# Substitutions in a minibinder against phospholipase D

The target is phospholipase D from Rickettsia conorii.

Target sequence: QNPDYFTNLISQKSLALSALQIKHYNISELSRSKVSTCFTPPAGCTKFIANQIDKAEESIYMQAYGMSDALITTALINAQARGVKVRILLDRSNLKQKFSKLHELQRAKIDVDIDKVPGIAHNKVIIIDKKKVITGSFNFTAAADKRNAENVIIIEDQELAESYLQNWLNRKASN

Starting binder sequence: MDDLDLDELEDLSLDIFEAIHYAEYGLARSGGGAADGYRRRIRELEALLDRTYRAMDRKERENQ

Computed backbone of the complex, before any changes:
Amino acid sequence: QNPDYFTNLISQKSLALSALQIKHYNISELSRSKVSTCFTPPAGCTKFIANQIDKAEESIYMQAYGMSDALITTALINAQARGVKVRILLDRSNLKQKFSKLHELQRAKIDVDIDKVPGIAHNKVIIIDKKKVITGSFNFTAAADKRNAENVIIIEDQELAESYLQNWLNRKASN
Amino acid sequence: MDDLDLDELEDLSLDIFEAIHYAEYGLARSGGGAADGYRRRIRELEALLDRTYRAMDRKERENQ
């Protein structure tokens, strides 16, 4: 993974970024939103996501379908130990998924609940400190990191993070 | 399944859960013969999930 790629996307008048018109949160062409991406293969997105969780200072709100990754689980538990508010909504299949970390998170006293949407709670979302959104195709599993072609996008934008947080709250309330 | 490692078997199990969710959603909105079709599909998917879990157990024993 090339750190200069991310630097070039953030620091300059990158015509590629503005030409992509990555704007549906009313990001004008003058927006200073920071965007980072991670793609698999090669492996590395799990560590990238865990590093973002390690930097959380106030809150983490998370939605997941597949949640079996030990590194991300450890990072979430460590965040709570630091005093970060951690709240997680999982698809109900996690009650039966063989490798789900649901019970490990519960034993650590993290606020984990089941999304009772009639279909599938299929989001793969982490909202950090109400200002950063991590999402993409990436279930939080070893296969997503090692074998699957996945994308992860990290967007630092308070307005976007608030929109994702409102959706998280709506899902929680909609039992 | 014997040629899949634990990570691949887990991913397969997630796909099976998705299929079960879709079938359960269809069942909840169906009656008569359509409901019977969804019930059979769910049973078939649950059997596949069980075979997938048994394969995962075998792989875990091989890794011990």

All structures and outcomes here are computed predictions, and none has been checked by experiment.

## Step 1

Q: Binder Tyr25, in helix 1, has no lasting contact with the target. Hypothetically, would Y25M make binding worse or better?

A: Neither, by prediction, so the starting design remains the template, the best design so far. Met25 also finds no steady partner, which may explain the indifference, although binder His21 gains hydrogen bonds to the target backbone at Pro118 and Gly119.

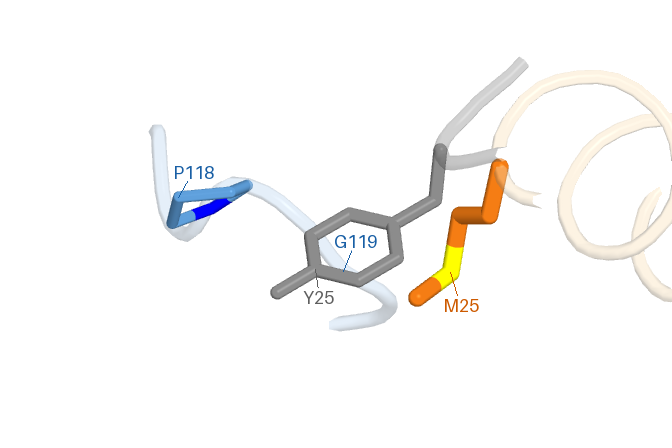
Y25M with target Pro118 and Gly119, showing the old side chain in gray, the new one in orange and target residues in blue. In every panel, a dashed line is a polar contact in that particular model; the discussion ignores those that don't recur across predictions.

## Step 2

Q: In helix 1, binder Glu10 hydrogen-bonds to target Ser68 and rests against Phe99 and Thr141, while binder Phe17 lies on target Ser93, Lys96 and Gln97. Does E10S + F17L strengthen predicted binding?

A: No, predicted binding gets weaker, and the template stays. The variant cannot be placed reliably on the target, so its contacts are unknown. Both side chains shrink and may cover less surface, but this step cannot apportion the loss.

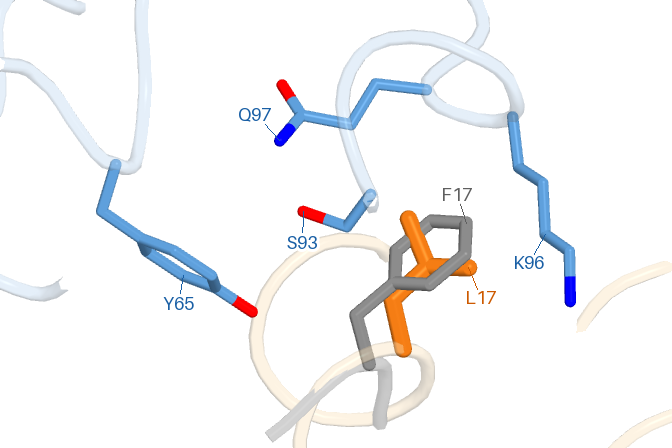
F17L with target Tyr65, Ser93, Lys96 and Gln97.

## Step 3

Q: Binder Leu14, in helix 1, nestles against target Tyr65, Gly66 and Gln97, and its backbone hydrogen-bonds to Tyr65. True or false: the L14T variant is predicted to bind less tightly than the template.

A: True, by a large margin, and it is set aside. No dependable bound arrangement emerges. Threonine is shorter, more polar and less suited to a helix, so it probably fills leucine's place poorly.

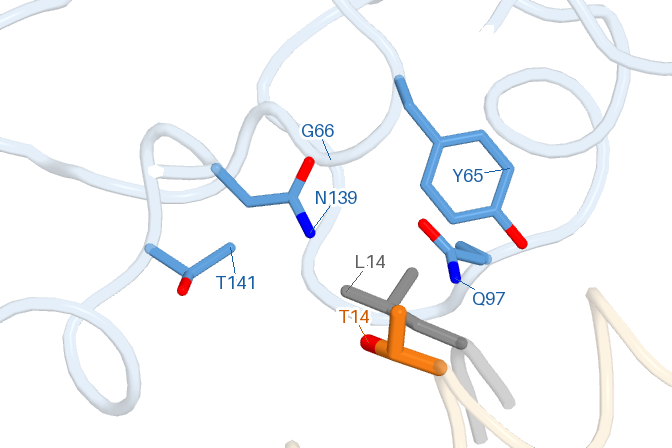
L14T with target Tyr65, Gly66, Gln97, Asn139 and Thr141.

## Step 4

Q: Binder Leu4, in a loop, has no steady partner. Binder Tyr53, in helix 2, leans on target Lys98 and hydrogen-bonds to the backbone of Lys96. Is the L4M + Y53H variant a stronger binder than the template?

A: Yes, it is predicted to be far stronger and becomes the template. Met4 makes no lasting contact, His53 keeps the Lys98 contact without the hydrogen bond, and binder His21 now touches target Asp91. A smaller ring at 53 might let the binder settle better, but the contacts hardly explain so large a gain, and neither substitution can be credited alone.

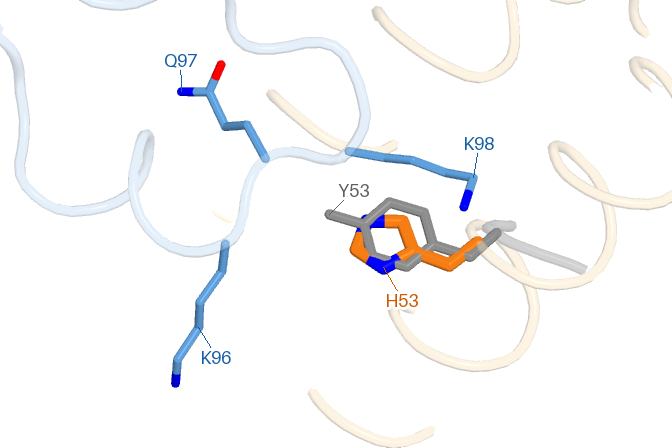
Y53H with target Lys96, Gln97 and Lys98.

## Step 5

Q: Binder Asp11, in helix 1, hydrogen-bonds to target Asn148. Can D11E be regarded as beneficial for engaging the target?

A: No, it is predicted to be inconsequential and is not kept. The longer Glu11 retains that bond, adds another to target Thr141 and touches Ala143. Binder Asp7 meanwhile loses its contact with Ala143, so the changes may offset each other.

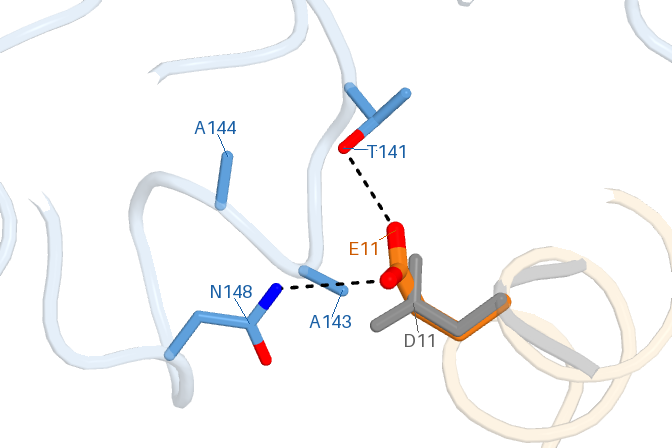
D11E with target Thr141, Ala143, Ala144 and Asn148.

## Step 6

Q: Binder Asp57, in helix 2, forms a salt bridge with target Lys98. Would D57E make the binder better?

A: Probably not; it looks worse in the prediction and is dropped. Glu57 keeps the bridge and also lies against Lys98. Elsewhere, some contacts form, but the salt bridges from binder Asp5 and Asp7 to target Arg147 and Lys146 disappear. With charge unchanged, the extra length may be nudging the binder out of position.

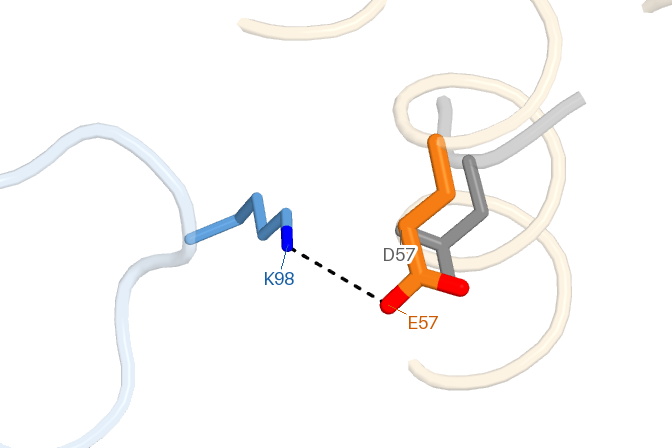
D57E with target Lys98.

## Step 7

Q: Binder Leu14 sits against target Tyr65, Gly66 and Gln97. Hypothetically, would L14M make binding worse or better?

A: Far worse, as modelled, so leucine stays. Met14 keeps the Tyr65 and Gly66 contacts but leaves Gln97 for target Asn139 and Thr141, while binder Glu10 loses touch with Thr141. Since both threonine and the longer, flexible methionine fare badly, this spot seems to need leucine's shape, beyond mere hydrophobicity.

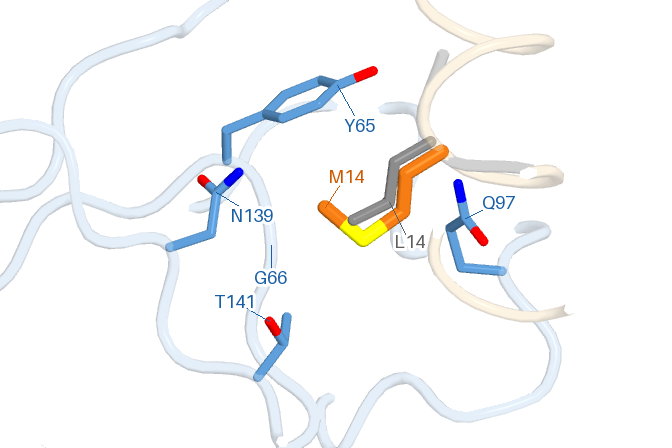
L14M with target Tyr65, Gly66, Gln97, Asn139 and Thr141.

## Step 8

Q: Binder His21, in helix 1, touches target Asp91, Arg92 and Ile120, hydrogen-bonding to Asp91 and Arg92. Does H21Q strengthen binding?

A: No, computed binding stays about the same, and histidine is retained. Gln21 still hydrogen-bonds to Asp91 and rests on Arg92 and Ile120. Its amide has similar reach and polarity, so it plausibly does much of the ring's job.

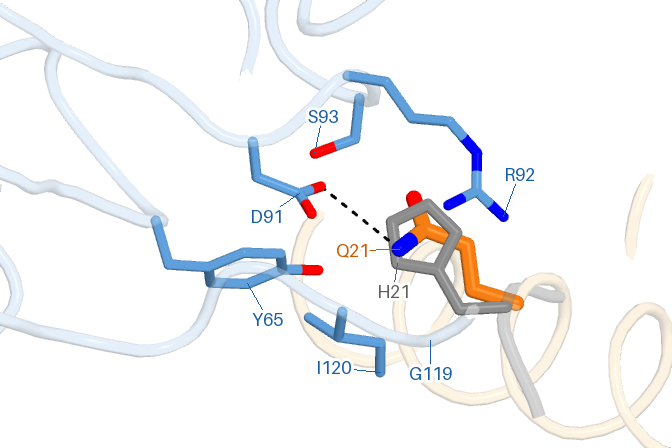
H21Q with target residues including Asp91, Arg92 and Ile120.

## Step 9

Q: Binder Tyr22, in helix 1, makes no consistent target contact. True or false: the Y22R variant binds less tightly than the template.

A: False; it is predicted to bind more tightly and becomes the template. Arg22 lies against target Ile120. No salt bridge appears, so the benefit may come from arginine's flexible hydrocarbon stem reaching a nonpolar surface. However, Tyr22 touches Ile120 in some earlier variants that bring no gain, so this explanation is incomplete.

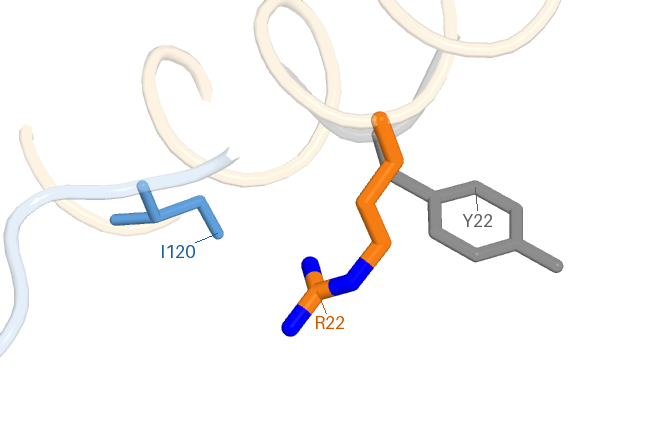
Y22R with target Ile120.

## Step 10

Q: Binder His21 hydrogen-bonds to target Asp91 and Arg92 and also touches Ser93 and Ile120. Is the H21E variant a stronger binder than the template?

A: No, it is predicted to be equivalent, and the template stands. Glu21 stays against Arg92 and Ile120 and hydrogen-bonds to the Ser93 backbone, but brings its negative charge near Asp91. The new bond and the nearby positive arginine may compensate for that repulsion.

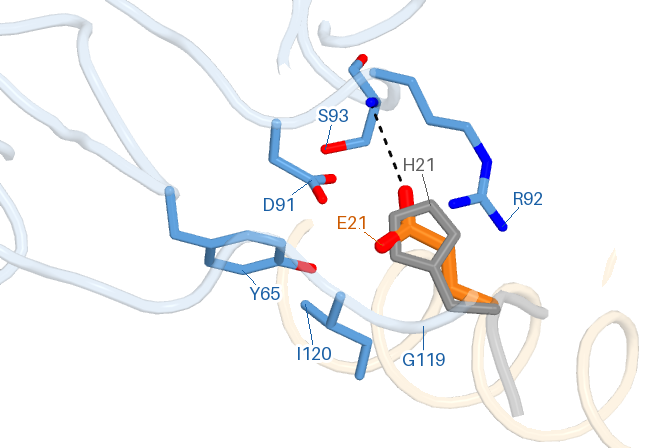
H21E with target residues including Asp91, Arg92, Ser93 and Ile120.

## Step 11

Q: Binder Glu18, in helix 1, contacts target Tyr65, Ile120 and His122, hydrogen-bonding to His122 and, through its own backbone, to Tyr65. Binder His53 rests on target Lys98. Can E18L + H53W be regarded as beneficial?

A: No, the pair is predicted to be highly detrimental and is discarded. Leu18 keeps Tyr65 and Ile120 but loses His122 entirely, while Trp53 spreads across target Lys96 and Lys98. The missing polar contact, the bulkier ring or both could be responsible.

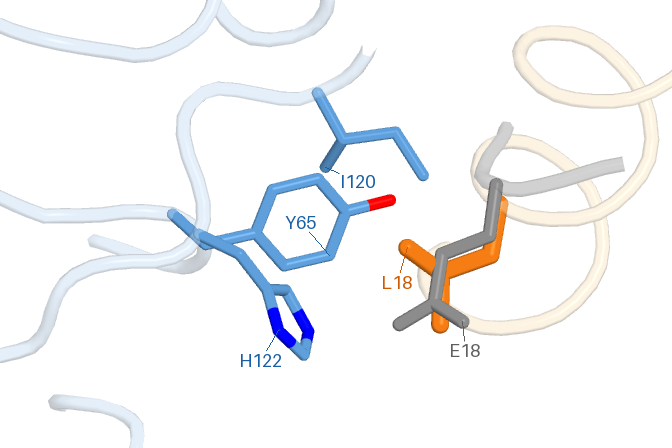
E18L with target Tyr65, Ile120 and His122.

## Step 12

Q: Binder Glu18 hydrogen-bonds to target His122, and binder His21 to target Asp91 and Arg92. Would E18M + H21L make the binder better?

A: Probably not; modelled binding looks worse, and neither substitution is kept. Met18 still touches target Tyr65, Ile120 and His122, and Leu21 touches target Arg92 and Ile120, but those side-chain hydrogen bonds are gone. Binder Arg22 also parts from Ile120. Nonpolar contact seems a poor replacement here, though the cost cannot be pinned on either position.

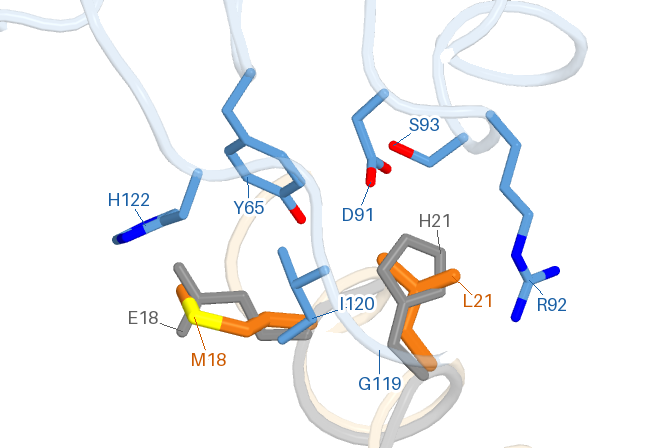
E18M + H21L with target residues including Tyr65, Asp91, Arg92, Ile120 and His122.

## Step 13

Q: In helix 2, binder Glu44 has no stable target contact, and binder Asp57 pairs with target Lys98. Hypothetically, would E44D + D57S make binding worse or better?

A: Neither, according to the prediction, so the template is unchanged. Asp44 remains unengaged, and Ser57 replaces the salt bridge with a hydrogen bond to Lys98. Together with D57E, this suggests that a short polar side chain matters more at 57 than a charge does.

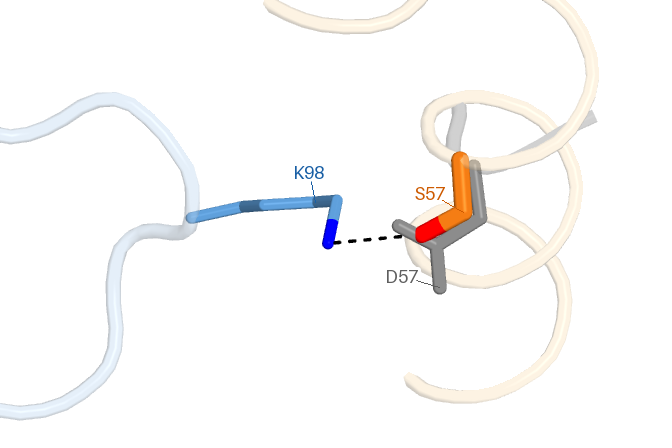
D57S with target Lys98.

## Step 14

Q: Binder Asp5, in the loop before helix 1, forms a salt bridge with target Arg147. Does D5Q strengthen binding?

A: Yes, predicted binding strengthens slightly, and this variant becomes the template. Gln5 only grazes Arg147, but binder Asp7 now forms a salt bridge with it, and binder Asp11 meets target Ala143. Removing a charge from this very acidic stretch may let a neighbor pair with the arginine more comfortably.

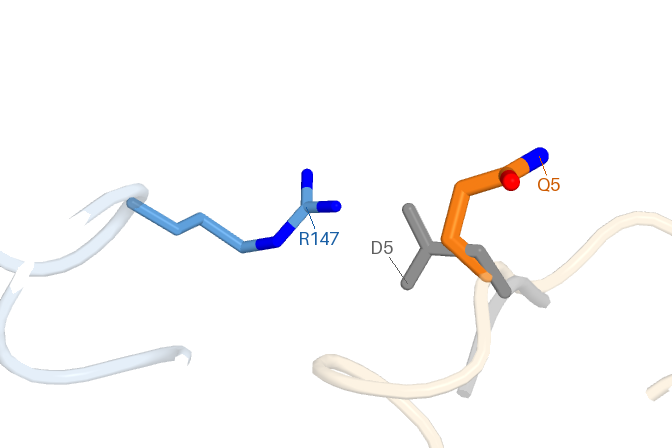
D5Q with target Arg147.

## Step 15

Q: Binder Phe17 lies across target Ser93, Lys96 and Gln97. True or false: the F17L variant binds less tightly than the template.

A: True, it is expected to bind less tightly, so phenylalanine stays. Leu17 touches the same residues, yet binder Leu14 and Glu18 no longer press against target Tyr65. The broad, flat ring may help seat this part of the helix. F17L could therefore also contribute to the loss in step 2.

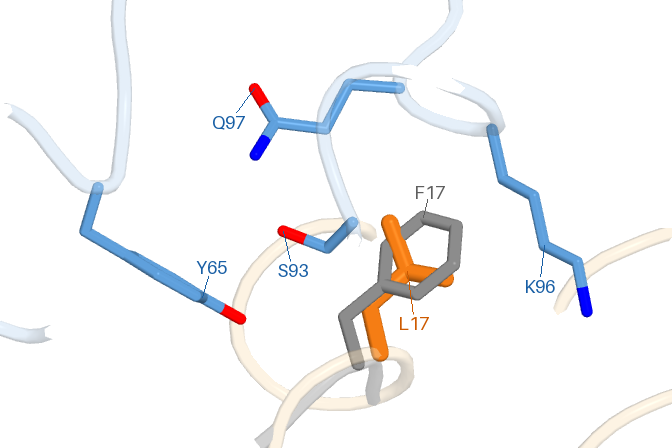
F17L with target Tyr65, Ser93, Lys96 and Gln97.

## Step 16

Q: Binder Phe17 meets target Ser93, Lys96 and Gln97 without hydrogen bonding. Is the F17Q variant a stronger binder than the template?

A: No, it is computed to be far weaker and is set aside. Gln17 hydrogen-bonds to the Ser93 backbone and touches Gln97 but loses Lys96, while binder Glu18 lets go of target His122. Although the residues around position 17 are polar, their carbon atoms apparently offer a surface better matched by a nonpolar ring.

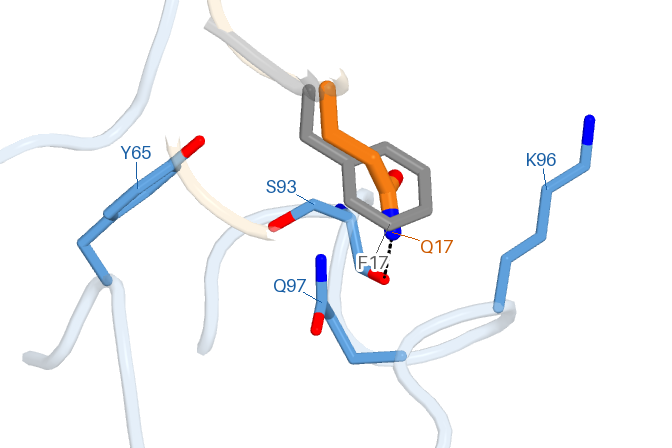
F17Q with target Tyr65, Ser93, Lys96 and Gln97.

## Step 17

Q: The ring of binder Phe17 rests on target Ser93, Lys96 and Gln97. Can F17Y, which adds a hydroxyl, be regarded as beneficial?

A: No, it is strongly detrimental in the prediction and is not adopted. Tyr17 keeps those contacts and hydrogen-bonds to the Lys96 backbone. However, binder His21 trades its bonds to target Asp91 and Arg92 for one to the target backbone at Pro118. Accommodating the hydroxyl may shift the helix, though these contacts leave the size of the loss unexplained.

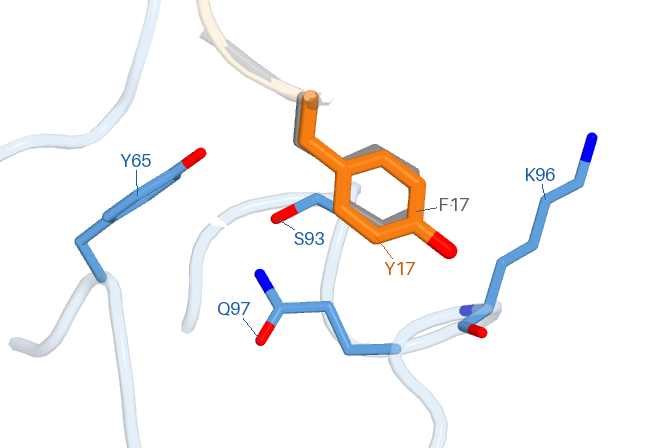
F17Y with target Tyr65, Ser93, Lys96 and Gln97.

## Step 18

Q: Binder Phe17 covers target Ser93, Lys96 and Gln97, and binder Glu18 engages target Tyr65, Ile120 and His122. Would F17S + E18L make the binder better?

A: Probably not; predicted binding looks far worse, and the template stays. Ser17 offers only a hydrogen bond to Gln97, and Leu18 keeps Tyr65 and Ile120 but loses His122. Losing the ring and losing the bond to histidine may both matter, but their effects are not separated here.

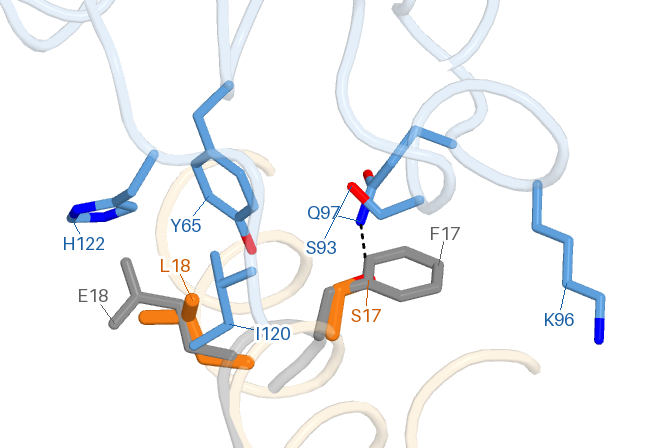
F17S + E18L with target Tyr65, Ser93, Lys96, Gln97, Ile120 and His122.

## What the predictions favor

The best design is the template from step 14, carrying L4M + D5Q + Y22R + Y53H. It is predicted to bind far better than the starting design, and its interface is modelled with confidence.

Final binder sequence: MDDMQLDELEDLSLDIFEAIHRAEYGLARSGGGAADGYRRRIRELEALLDRTHRAMDRKERENQ

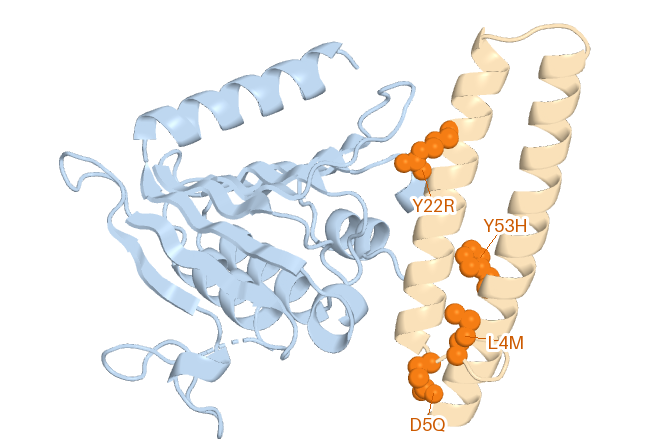
The whole final complex, with the target in pale blue, the binder in pale orange and side chains that differ from the start as orange spheres.

The predictions favor an interface centered on helix 1, with leucine at 14 against target Tyr65, Gly66 and Gln97, and phenylalanine at 17 across target Ser93, Lys96 and Gln97. Glutamate at 18, bonded to target His122, appears worth keeping, though it is only ever replaced alongside another residue. Position 21 accepts histidine, glutamine or glutamate, and arginine is preferred to tyrosine at 22, beside target Ile120.

Around this center, binder Asp7 and Glu8 pair with target Arg147, and binder Glu10 and Asp11 hydrogen-bond to target Ser68 and Asn148. Neutral glutamine is slightly preferred to aspartate at 5. Helix 2 covers target Lys98 and Phe99, where the predictions favor a short polar residue at 57 and histidine at 53, the latter supported only together with methionine at 4.

The changes to avoid are threonine or methionine at 14, smaller or more polar side chains at 17, glutamate at 57 and, more tentatively, nonpolar residues at 18. Against this target, the predictions favor preserving the fit of binder Leu14 and Phe17 over gaining a hydrogen bond at their expense.